Biochemist: A valine on one of the target's helices has antibody side chains gathered all around it. The target is a helix-turn-helix domain-containing protein from Microbacteriaceae, and the binder is an antibody Fv, numbered sequentially along each chain.

Target: MEALAHVEVTPAFLTQAEVAVLLGVPERTLEGWRLTKSGPPWLKFGRHVKYDRVDVLAWAREQRRG

Starting design: VH: QVQLVQSGAEVKKPGSSVKVSCKASGGSISKYPLSWVRQAPGQGLEWMGWIFPSVDITNYAQKFQGRVIITADESSNTAYMELNSLKSEDTAVYYCAKRGVPSDDDDDDSGDNALDIWGQGTMVTVSS VL: DIVLTQTPLSLPVSLGDQASISCRSSQSLLDFPGEDDLHWYLQKPGQSPKLLIYKVSNRFSGVPDRFSGSGSGTDFTLKISRVEAEDLGVYFCSQNVFLQPITFGAGTKLELK

In silico complex, binder last:
């Protein structure tokens, strides 16, 4: 009997690399947006930048109207 | 370098379900969005939905919402598209296709946001 | 959904002809970060579609330079400077504007006269 597949946990926080792929932009674009405060919301876990998954998706929906 | 190989053709009765597989090689399926697109005979292309496994996001076209289930299994590097309550108008070739992403490797042509790599297609025939 | 309208639907040619295919969108395809998110595919008979041009004018790997794309906003064009036999098939434009459903034009069949 096959072992149960690993349950994938929905990540609460995304890395910059994951957000870059999700949004289809280079990581340097996210870096520039943080400096200009114009991209998706972000936060720090210690020295690491993270993005709240819910907040990124909410921000992205607001951009679809152009 | 990514290659997508799909499961074989299927013949189904109306009201049944089909589950098409799309196995990736040359990279992890979890690292990019993967779309399913279908093409009825002699017709154009119709997007059904995409999955991005590493961030656990799935997005479905409104037309298929409630009938389609797109999943991925990282251990087998395989994505699946299940279409339920089949009708004769669901007769089509079903494709999986990888979205191009910004490349960390300067020698890769990413196809940036286009569907850059396609599977060979899976014919699904729904007949009474 | 964003509607893409291709013209012509059928384009008869002789080998060596120039060919031009138009794609018009129902709304601007300008996407983040300020690029039009319009792509072109070729589907040869019995094959899956293959990417030719991404983001209006960028040729994908292995695509000959006789293919070129242009346009902005809502009006886009694919040109083939000298049609060869391997270019015959159906050409689709497609858009993937962020968080919009992906859509395709109805296709343009490039075929011999």
């Amino acid at each position: 009997m096959e072992a149960l597949a690993h349950v994938e946990v929905t990540p609460a926080f995304l890395t910059q690399a994951e957000v870059a792929v999700l949004l289809g932009v280079p990581e340097r674009t996210l870096e520039g947006w943080r400096l200009t405060k114009s991209g998706p919301p972000w936060l720090k876990f210690g020295r690491h930048v993270k993005y709240d998954r819910v907040d990124v998706l909410a921000w992205a929906r607001e951009q679809r109207r152009g | 370098q990514v290659q997508l190989v799909q499961s074989g053709a299927e013949v189904k009765k109306p009201g049944s379900s089909v589950k098409v597989s799309c196995k990736a090689s040359g990279g992890s399926i979890s690292k990019y969005p993967l779309s399913w697109v279908r093409q009825a005979p002699g017709q154009g292309l119709e997007w059904m939905g995409w999955i991005f496994p590493s961030v656990d996001i799935t997005n479905y076209a409104q037309k298929f919402q409630g009938r389609v289930i797109i999943t991925a299994d990282e251990s087998s590097n395989t994505a699946y598209m299940e279409l339920n309550s089949l009708k004769s108008e669901d007769t089509a070739v079903y494709y999986c296709a990888k979205r191009g992403v910004p490349s960390d490797d300067d020698d890769d042509d990413s196809g940036d946001n286009a569907l850059d790599i396609w599977g060979q297609g899976t014919m699904v025939t729904v007949s009474s | 959904d964003i509607v893409l309208t291709q013209t012509p639907l059928s384009l008869p040619v002789s080998l060596g002809d120039q060919a031009s295919i138009s794609c018009r969108s129902s709304q601007s395809l300008l996407d983040f970060p300020g690029e039009d998110d319009l792509h072109w595919y070729l589907q040869k008979p019995g094959q899956s579609p293959k990417l030719l041009i991404y983001k209006v004018s960028n040729r994908f790997s292995g695509v000959p330079d006789r293919f070129s794309g242009s346009g902005s906003g809502t009006d886009f064009t694919l040109k083939i400077s000298r049609v060869e036999a391997e270019d015959l098939g159906v050409y689709f434009c497609s858009q993937n504007v962020f968080l919009q459903p992906i859509t395709f034009g109805a296709g343009t069949k490039l075929e011999l006269k």

How do they meet?

Structural biologist: Every structure and binding change here is a computed prediction, not an observation. That valine is target V21, contacted by heavy P33, F52, R99 and V101. Heavy V55, D56 and I57 extend the interface toward target T10, L14 and R53. Light F32 and P33 rest on target V25, while light F98 and L99 reach the helix carrying target A60 and R61.

Biochemist: Heavy R99, in CDR-H3, hydrogen-bonds to the backbone of target V21. I'm curious whether heavy R99D holds the target more firmly than the starting design does.

Structural biologist: No, far less firmly, by prediction. No reliable pose emerges, but aspartate is short and cannot donate that hydrogen bond, which probably matters.

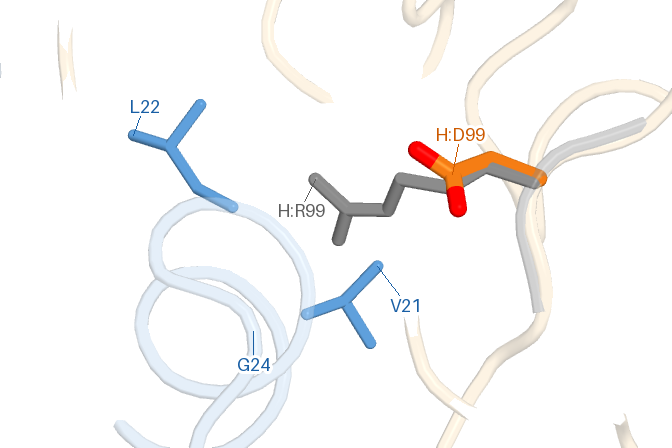
Heavy R99D laid onto the earlier pose, with the old side chain gray, the new one orange, and target V21, L22 and G24 blue. These views use one predicted model apiece and draw its polar contacts as dashes; the text follows the consensus of the predictions, so the two can differ.

Biochemist: True or false: with heavy R99S at that same backbone contact, the antibody no longer binds as well.

Structural biologist: True, it is predicted to bind less well, and its placement is uncertain. Serine can donate a hydrogen bond, but presumably lacks arginine's reach.

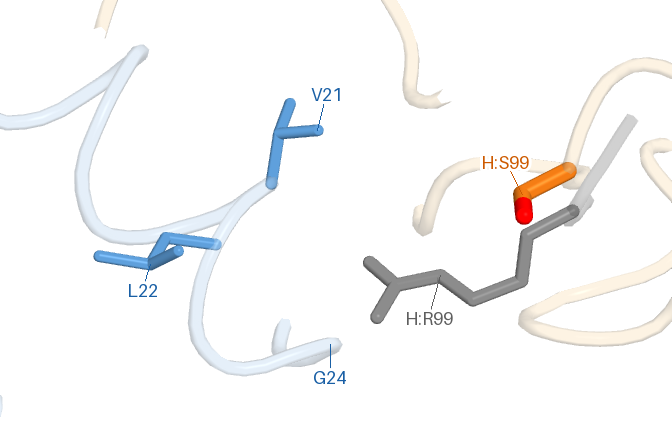
Heavy R99S beside target V21, L22 and G24.

Biochemist: Heavy D104, also in CDR-H3, grazes target E27. Up, down or flat: how does heavy D104G affect binding?

Structural biologist: Flat, in the prediction. Glycine makes no consistent target contact, and the aspartate seems to offer little to lose in this design.

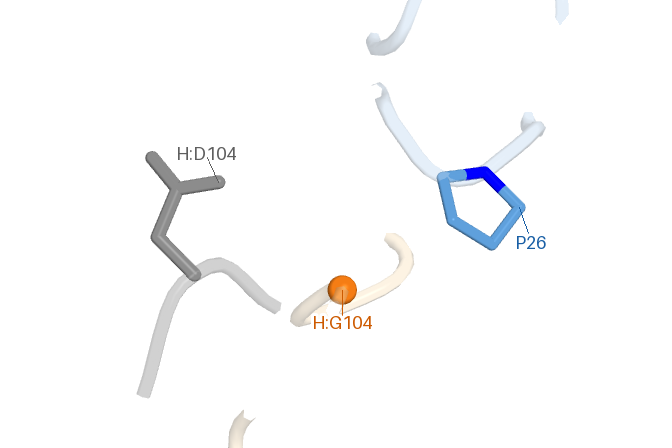
Heavy D104G near target P26, with the old binder laid onto the new pose.

Biochemist: Heavy V55 in CDR-H2 sits against target L14 and E18. Tell me if heavy V55D compromises binding.

Structural biologist: Yes, predicted binding is compromised. There is no trustworthy pose to inspect, but a carboxylate is likely a poor neighbour for both a greasy leucine and a negatively charged glutamate.

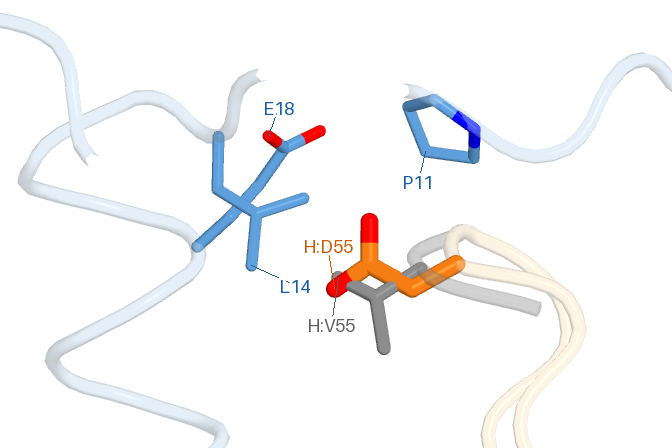
Heavy V55D laid onto the earlier pose, near target P11, L14 and E18.

Biochemist: Light F32 in CDR-L1 leans on target V25. Compare light F32Y with the best design so far: which binds more tightly?

Structural biologist: Neither; they are predicted to be equivalent. Tyrosine contacts target V25 and W33, and the backbone of light F98 gains a hydrogen bond to target R64. The retained ring probably does the same job, with no evident benefit from the additions.

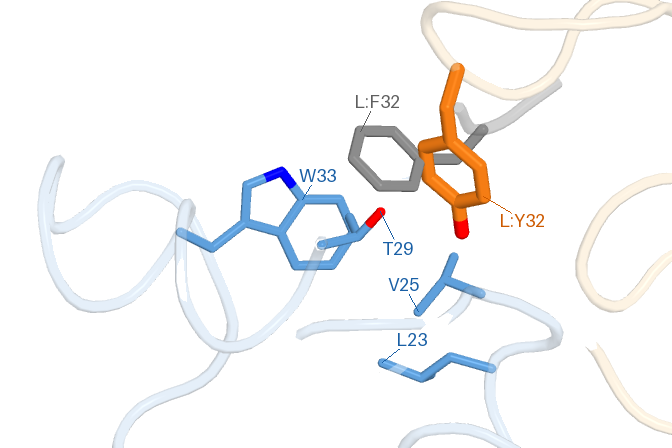
Light F32Y among target L23, V25, T29 and W33.

Biochemist: Heavy K31 in CDR-H1 only brushes target V21. Does heavy K31I leave the target bound more firmly?

Structural biologist: No, just as firmly, as modelled. Isoleucine also skims target V21, so the position seems too peripheral for the swap from charged to hydrophobic to matter.

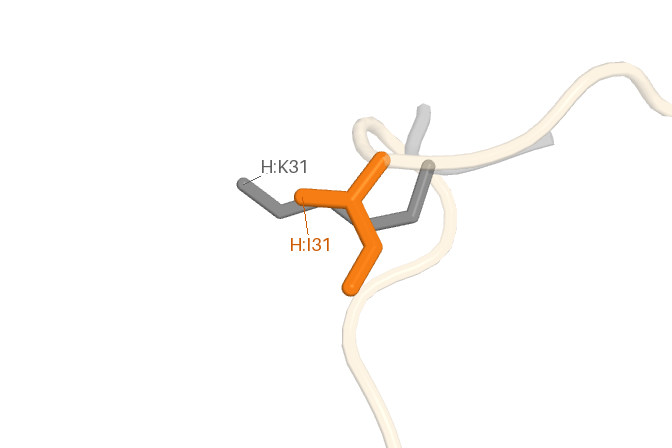
Heavy K31I, with no target residue close enough to be drawn.

Biochemist: Heavy F52 in CDR-H2 lies against target V21 and L22. True or false: with heavy F52W, the antibody no longer binds as well.

Structural biologist: True, its computed binding is weaker. The pose is uncertain, so I can only infer that the bulkier indole fits this surface less well than a phenyl ring.

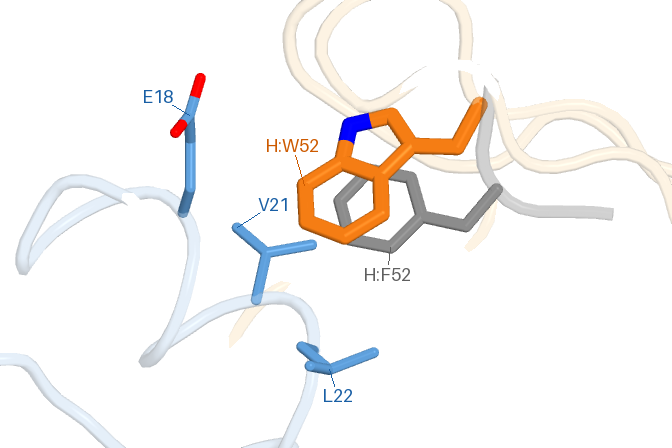
Heavy F52W beside target E18, V21 and L22.

Biochemist: Heavy R99Y puts a phenol where arginine bonds to the backbone of target V21. Is binding up, down or flat?

Structural biologist: Down, by prediction, with no dependable pose. Tyrosine has length and a hydroxyl donor, but its rigid ring may not aim that donor as flexible arginine can.

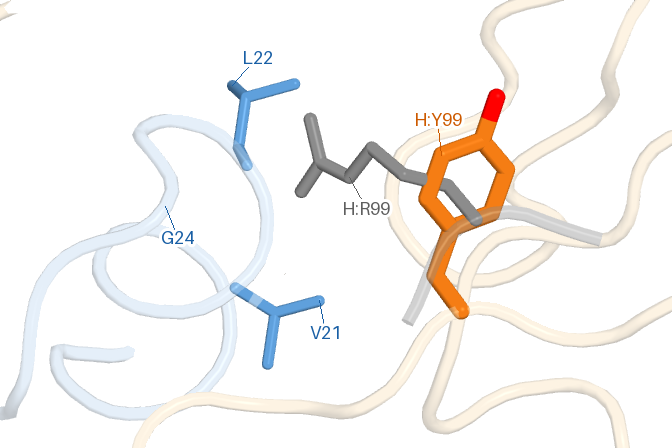
Heavy R99Y near target V21, L22 and G24.

Biochemist: Tell me if heavy R99L, putting a hydrocarbon side chain at that backbone contact, compromises binding.

Structural biologist: Yes, predicted binding is badly compromised, and the complex has no convincing arrangement. Although target V21 is hydrophobic, arginine engages its polar backbone, which likely leaves leucine with little to offer.

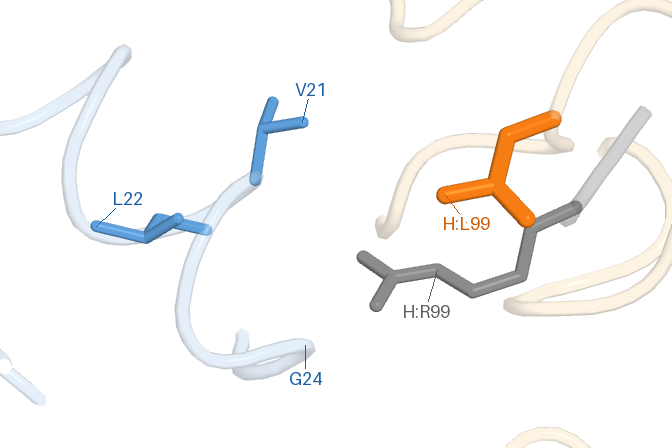
Heavy R99L alongside target V21, L22 and G24.

Biochemist: Light F98 in CDR-L3 contacts target L22 and A60. Which binds more tightly, light F98D or the best design so far?

Structural biologist: Neither; they look equivalent in the prediction. Aspartate merely grazes target R64. Meanwhile light F32 picks up target W59, and light L99 leaves target R61 for L22, its backbone hydrogen-bonding to target R64. These neighbours may compensate for the missing ring.

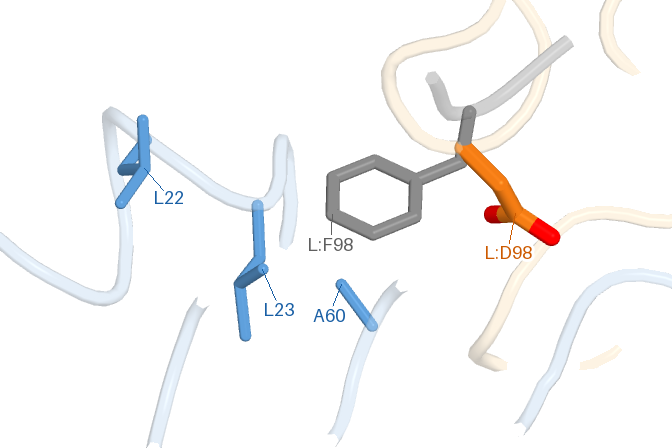
Light F98D near target L22, L23 and A60.

Biochemist: I'm curious whether heavy R99E, replacing the arginine at target V21's backbone with glutamate, gives a firmer hold.

Structural biologist: No, the predicted hold is far weaker, with no credible pose. Glutamate is longer than aspartate but likewise donates no hydrogen bond, and its charge probably suits backbone carbonyls poorly. The starting design remains the best so far.

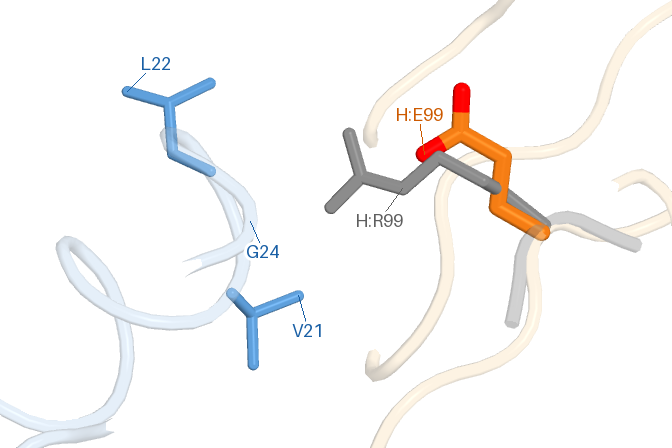
Heavy R99E laid onto the earlier pose, beside target V21, L22 and G24.

Biochemist: Heavy I57 in CDR-H2 rests on target L22 and R53. True or false: with heavy I57L, the antibody no longer binds as well.

Structural biologist: False; it is predicted to bind better, and the mutation is carried forward. Leucine touches those same residues only lightly, so the contacts don't explain the gain. Moving the branch away from the backbone might ease the loop's fit.

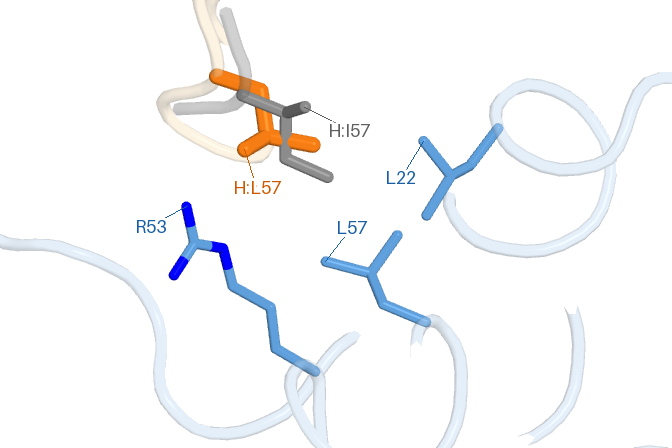
Heavy I57L among target L22, R53 and L57.

Biochemist: On that background, heavy F52E replaces the ring lying on target V21 and L22. Up, down or flat?

Structural biologist: Down, as computed. Glutamate keeps both contacts and hydrogen-bonds to the backbone of target L22, while the backbone of light F98 bonds to target R64. Those bonds may not repay the cost of stripping water from a charge. Taken with tryptophan, this suggests that phenylalanine's size and nonpolar character both matter.

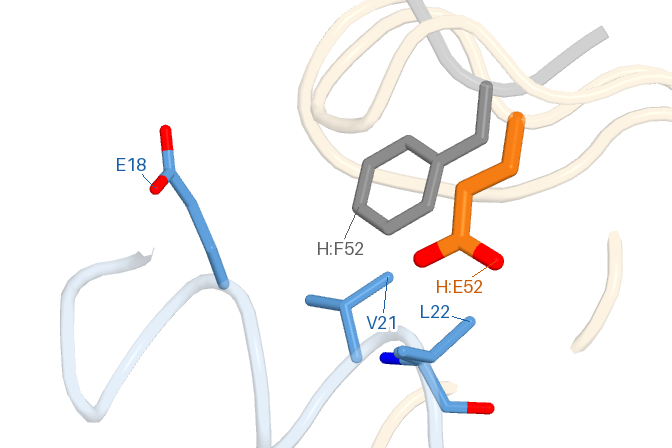
Heavy F52E next to target E18, V21 and L22.

Biochemist: Tell me if heavy R99H, offering an imidazole in place of arginine's bond to target V21, compromises binding.

Structural biologist: Yes, modelled binding is compromised. Histidine holds no steady contact with the target. It can donate hydrogen bonds, but is shorter and mostly neutral, so it probably cannot stand in for arginine.

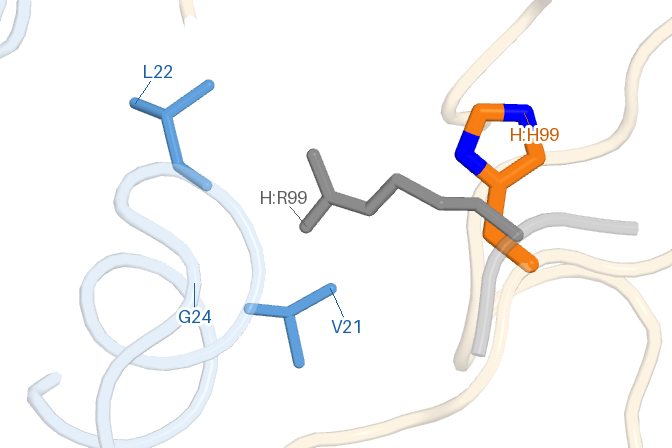
Heavy R99H with target V21, L22 and G24.

Biochemist: Light P33 in CDR-L1 touches target V25. Compare light P33E with the best design so far: which binds more tightly?

Structural biologist: The light P33E design, by prediction, so this mutation joins heavy I57L. Glutamate keeps target V25 and also lies against target T29, hydrogen-bonding to it. Elsewhere, heavy L57 settles against target L22 and L57, while heavy P33 loses target V21. The threonine hydroxyl gives the carboxylate a polar partner, a plausible source of the gain.

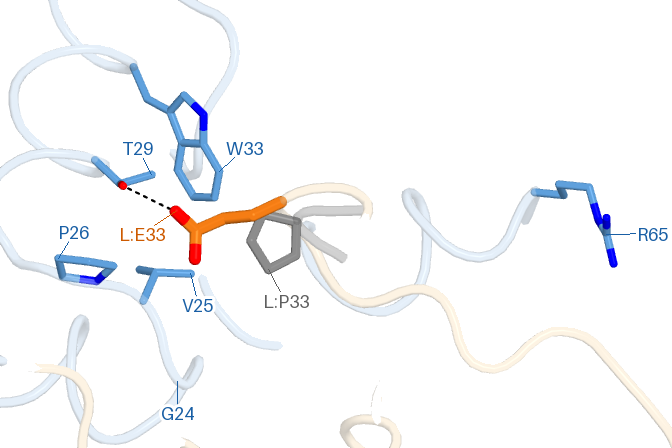
Light P33E with nearby target residues including V25, P26, T29 and W33.

Biochemist: Heavy D56 in CDR-H2 now lies against target P11, and its backbone hydrogen-bonds to target R53. Does heavy D56A hold the target more firmly?

Structural biologist: No, just as firmly, in the prediction. Alanine rests on target T10 instead. The carboxylate appears dispensable, but with nothing gained, aspartate stays.

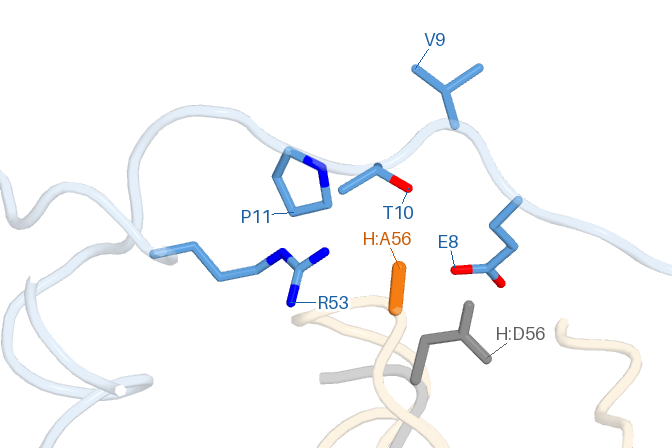
Heavy D56A near target E8, V9, T10, P11 and R53.

Biochemist: Light F32 now nestles among target L23, V25, W33, W59, A60 and Q63. True or false: with light F32T, the antibody no longer binds as well.

Structural biologist: True, it is predicted to bind far less well. Of that patch, threonine keeps only target W33. Heavy L57 also loses target L22 and R53, and heavy P102 loses target G24. New hydrogen bonds, from heavy D56 to target T10 and from light L99's backbone to target R64, don't rescue it. Since tyrosine is tolerated in the starting design, this largely hydrophobic patch probably needs a broad ring to fill it.

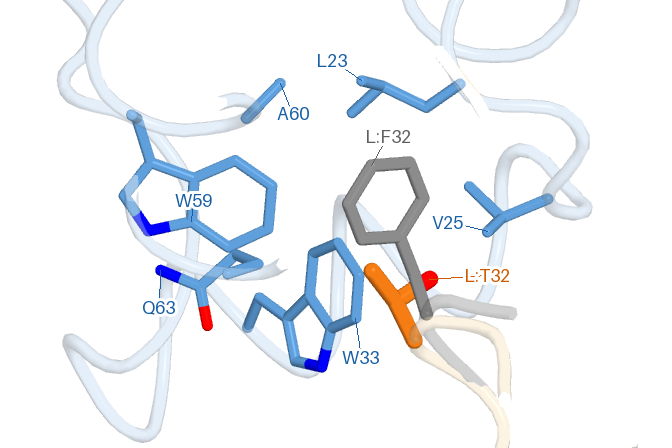
Light F32T among target L23, V25, W33, W59, A60 and Q63.

Biochemist: On the other chain, heavy Y32 in CDR-H1 makes glancing contact with target V21. Up, down or flat for heavy Y32F?

Structural biologist: Up, as predicted, and the mutation is kept. Phenylalanine still only skims target V21, but neighbouring heavy P33 regains its contact with that valine. Removing the hydroxyl may help indirectly, by letting the loop sit better.

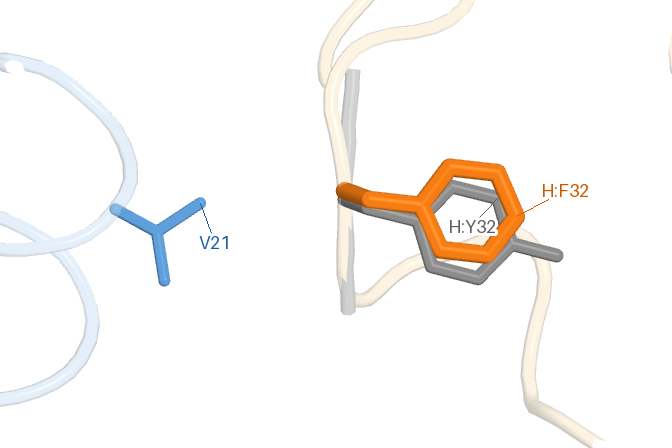
Heavy Y32F beside target V21.

Biochemist: Which design is best overall?

Structural biologist: The one combining heavy I57L, light P33E and heavy Y32F. It is predicted to bind far better than the start, with moderate confidence in the modelled interface.

Its sequence: VH: QVQLVQSGAEVKKPGSSVKVSCKASGGSISKFPLSWVRQAPGQGLEWMGWIFPSVDLTNYAQKFQGRVIITADESSNTAYMELNSLKSEDTAVYYCAKRGVPSDDDDDDSGDNALDIWGQGTMVTVSS VL: DIVLTQTPLSLPVSLGDQASISCRSSQSLLDFEGEDDLHWYLQKPGQSPKLLIYKVSNRFSGVPDRFSGSGSGTDFTLKISRVEAEDLGVYFCSQNVFLQPITFGAGTKLELK

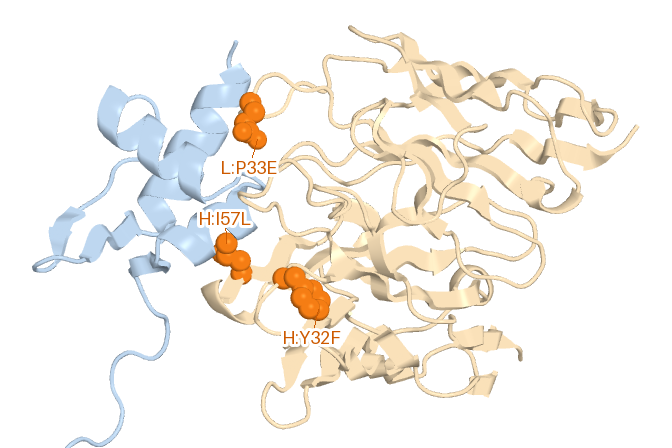
The whole final complex, with the target pale blue, the binder pale orange, and side chains that differ from the start as orange spheres.

Biochemist: What does this target want from a binder?

Structural biologist: The predictions favor hydrophobic packing around a well-placed hydrogen-bond donor. That donor is heavy R99, which bonds to the backbones of target V21 and L22 in the final design and outperforms every replacement tried. The packing comes from phenylalanine at heavy 52 over those same residues, valine at heavy 55 against target L14 and E18, and an aromatic ring at light 32 in the patch around target W33 and W59.

They also favor leucine at heavy 57, glutamate at light 33 within reach of target T29, and phenylalanine at heavy 32. Heavy 31, 56 and 104 and light 98 each tolerate the one mutation tried. However, heavy D56 and D104 form salt bridges with target R53 and R28, respectively, in the final design, so their tolerance may not carry over.

The predictions argue against replacing heavy R99, especially with an acid or leucine, against acids at heavy 52 or 55, and against enlarging heavy F52 to tryptophan or shrinking light F32 to threonine. On these hydrophobic patches, extra hydrogen bonds appear to be no substitute for a nonpolar side chain that fits.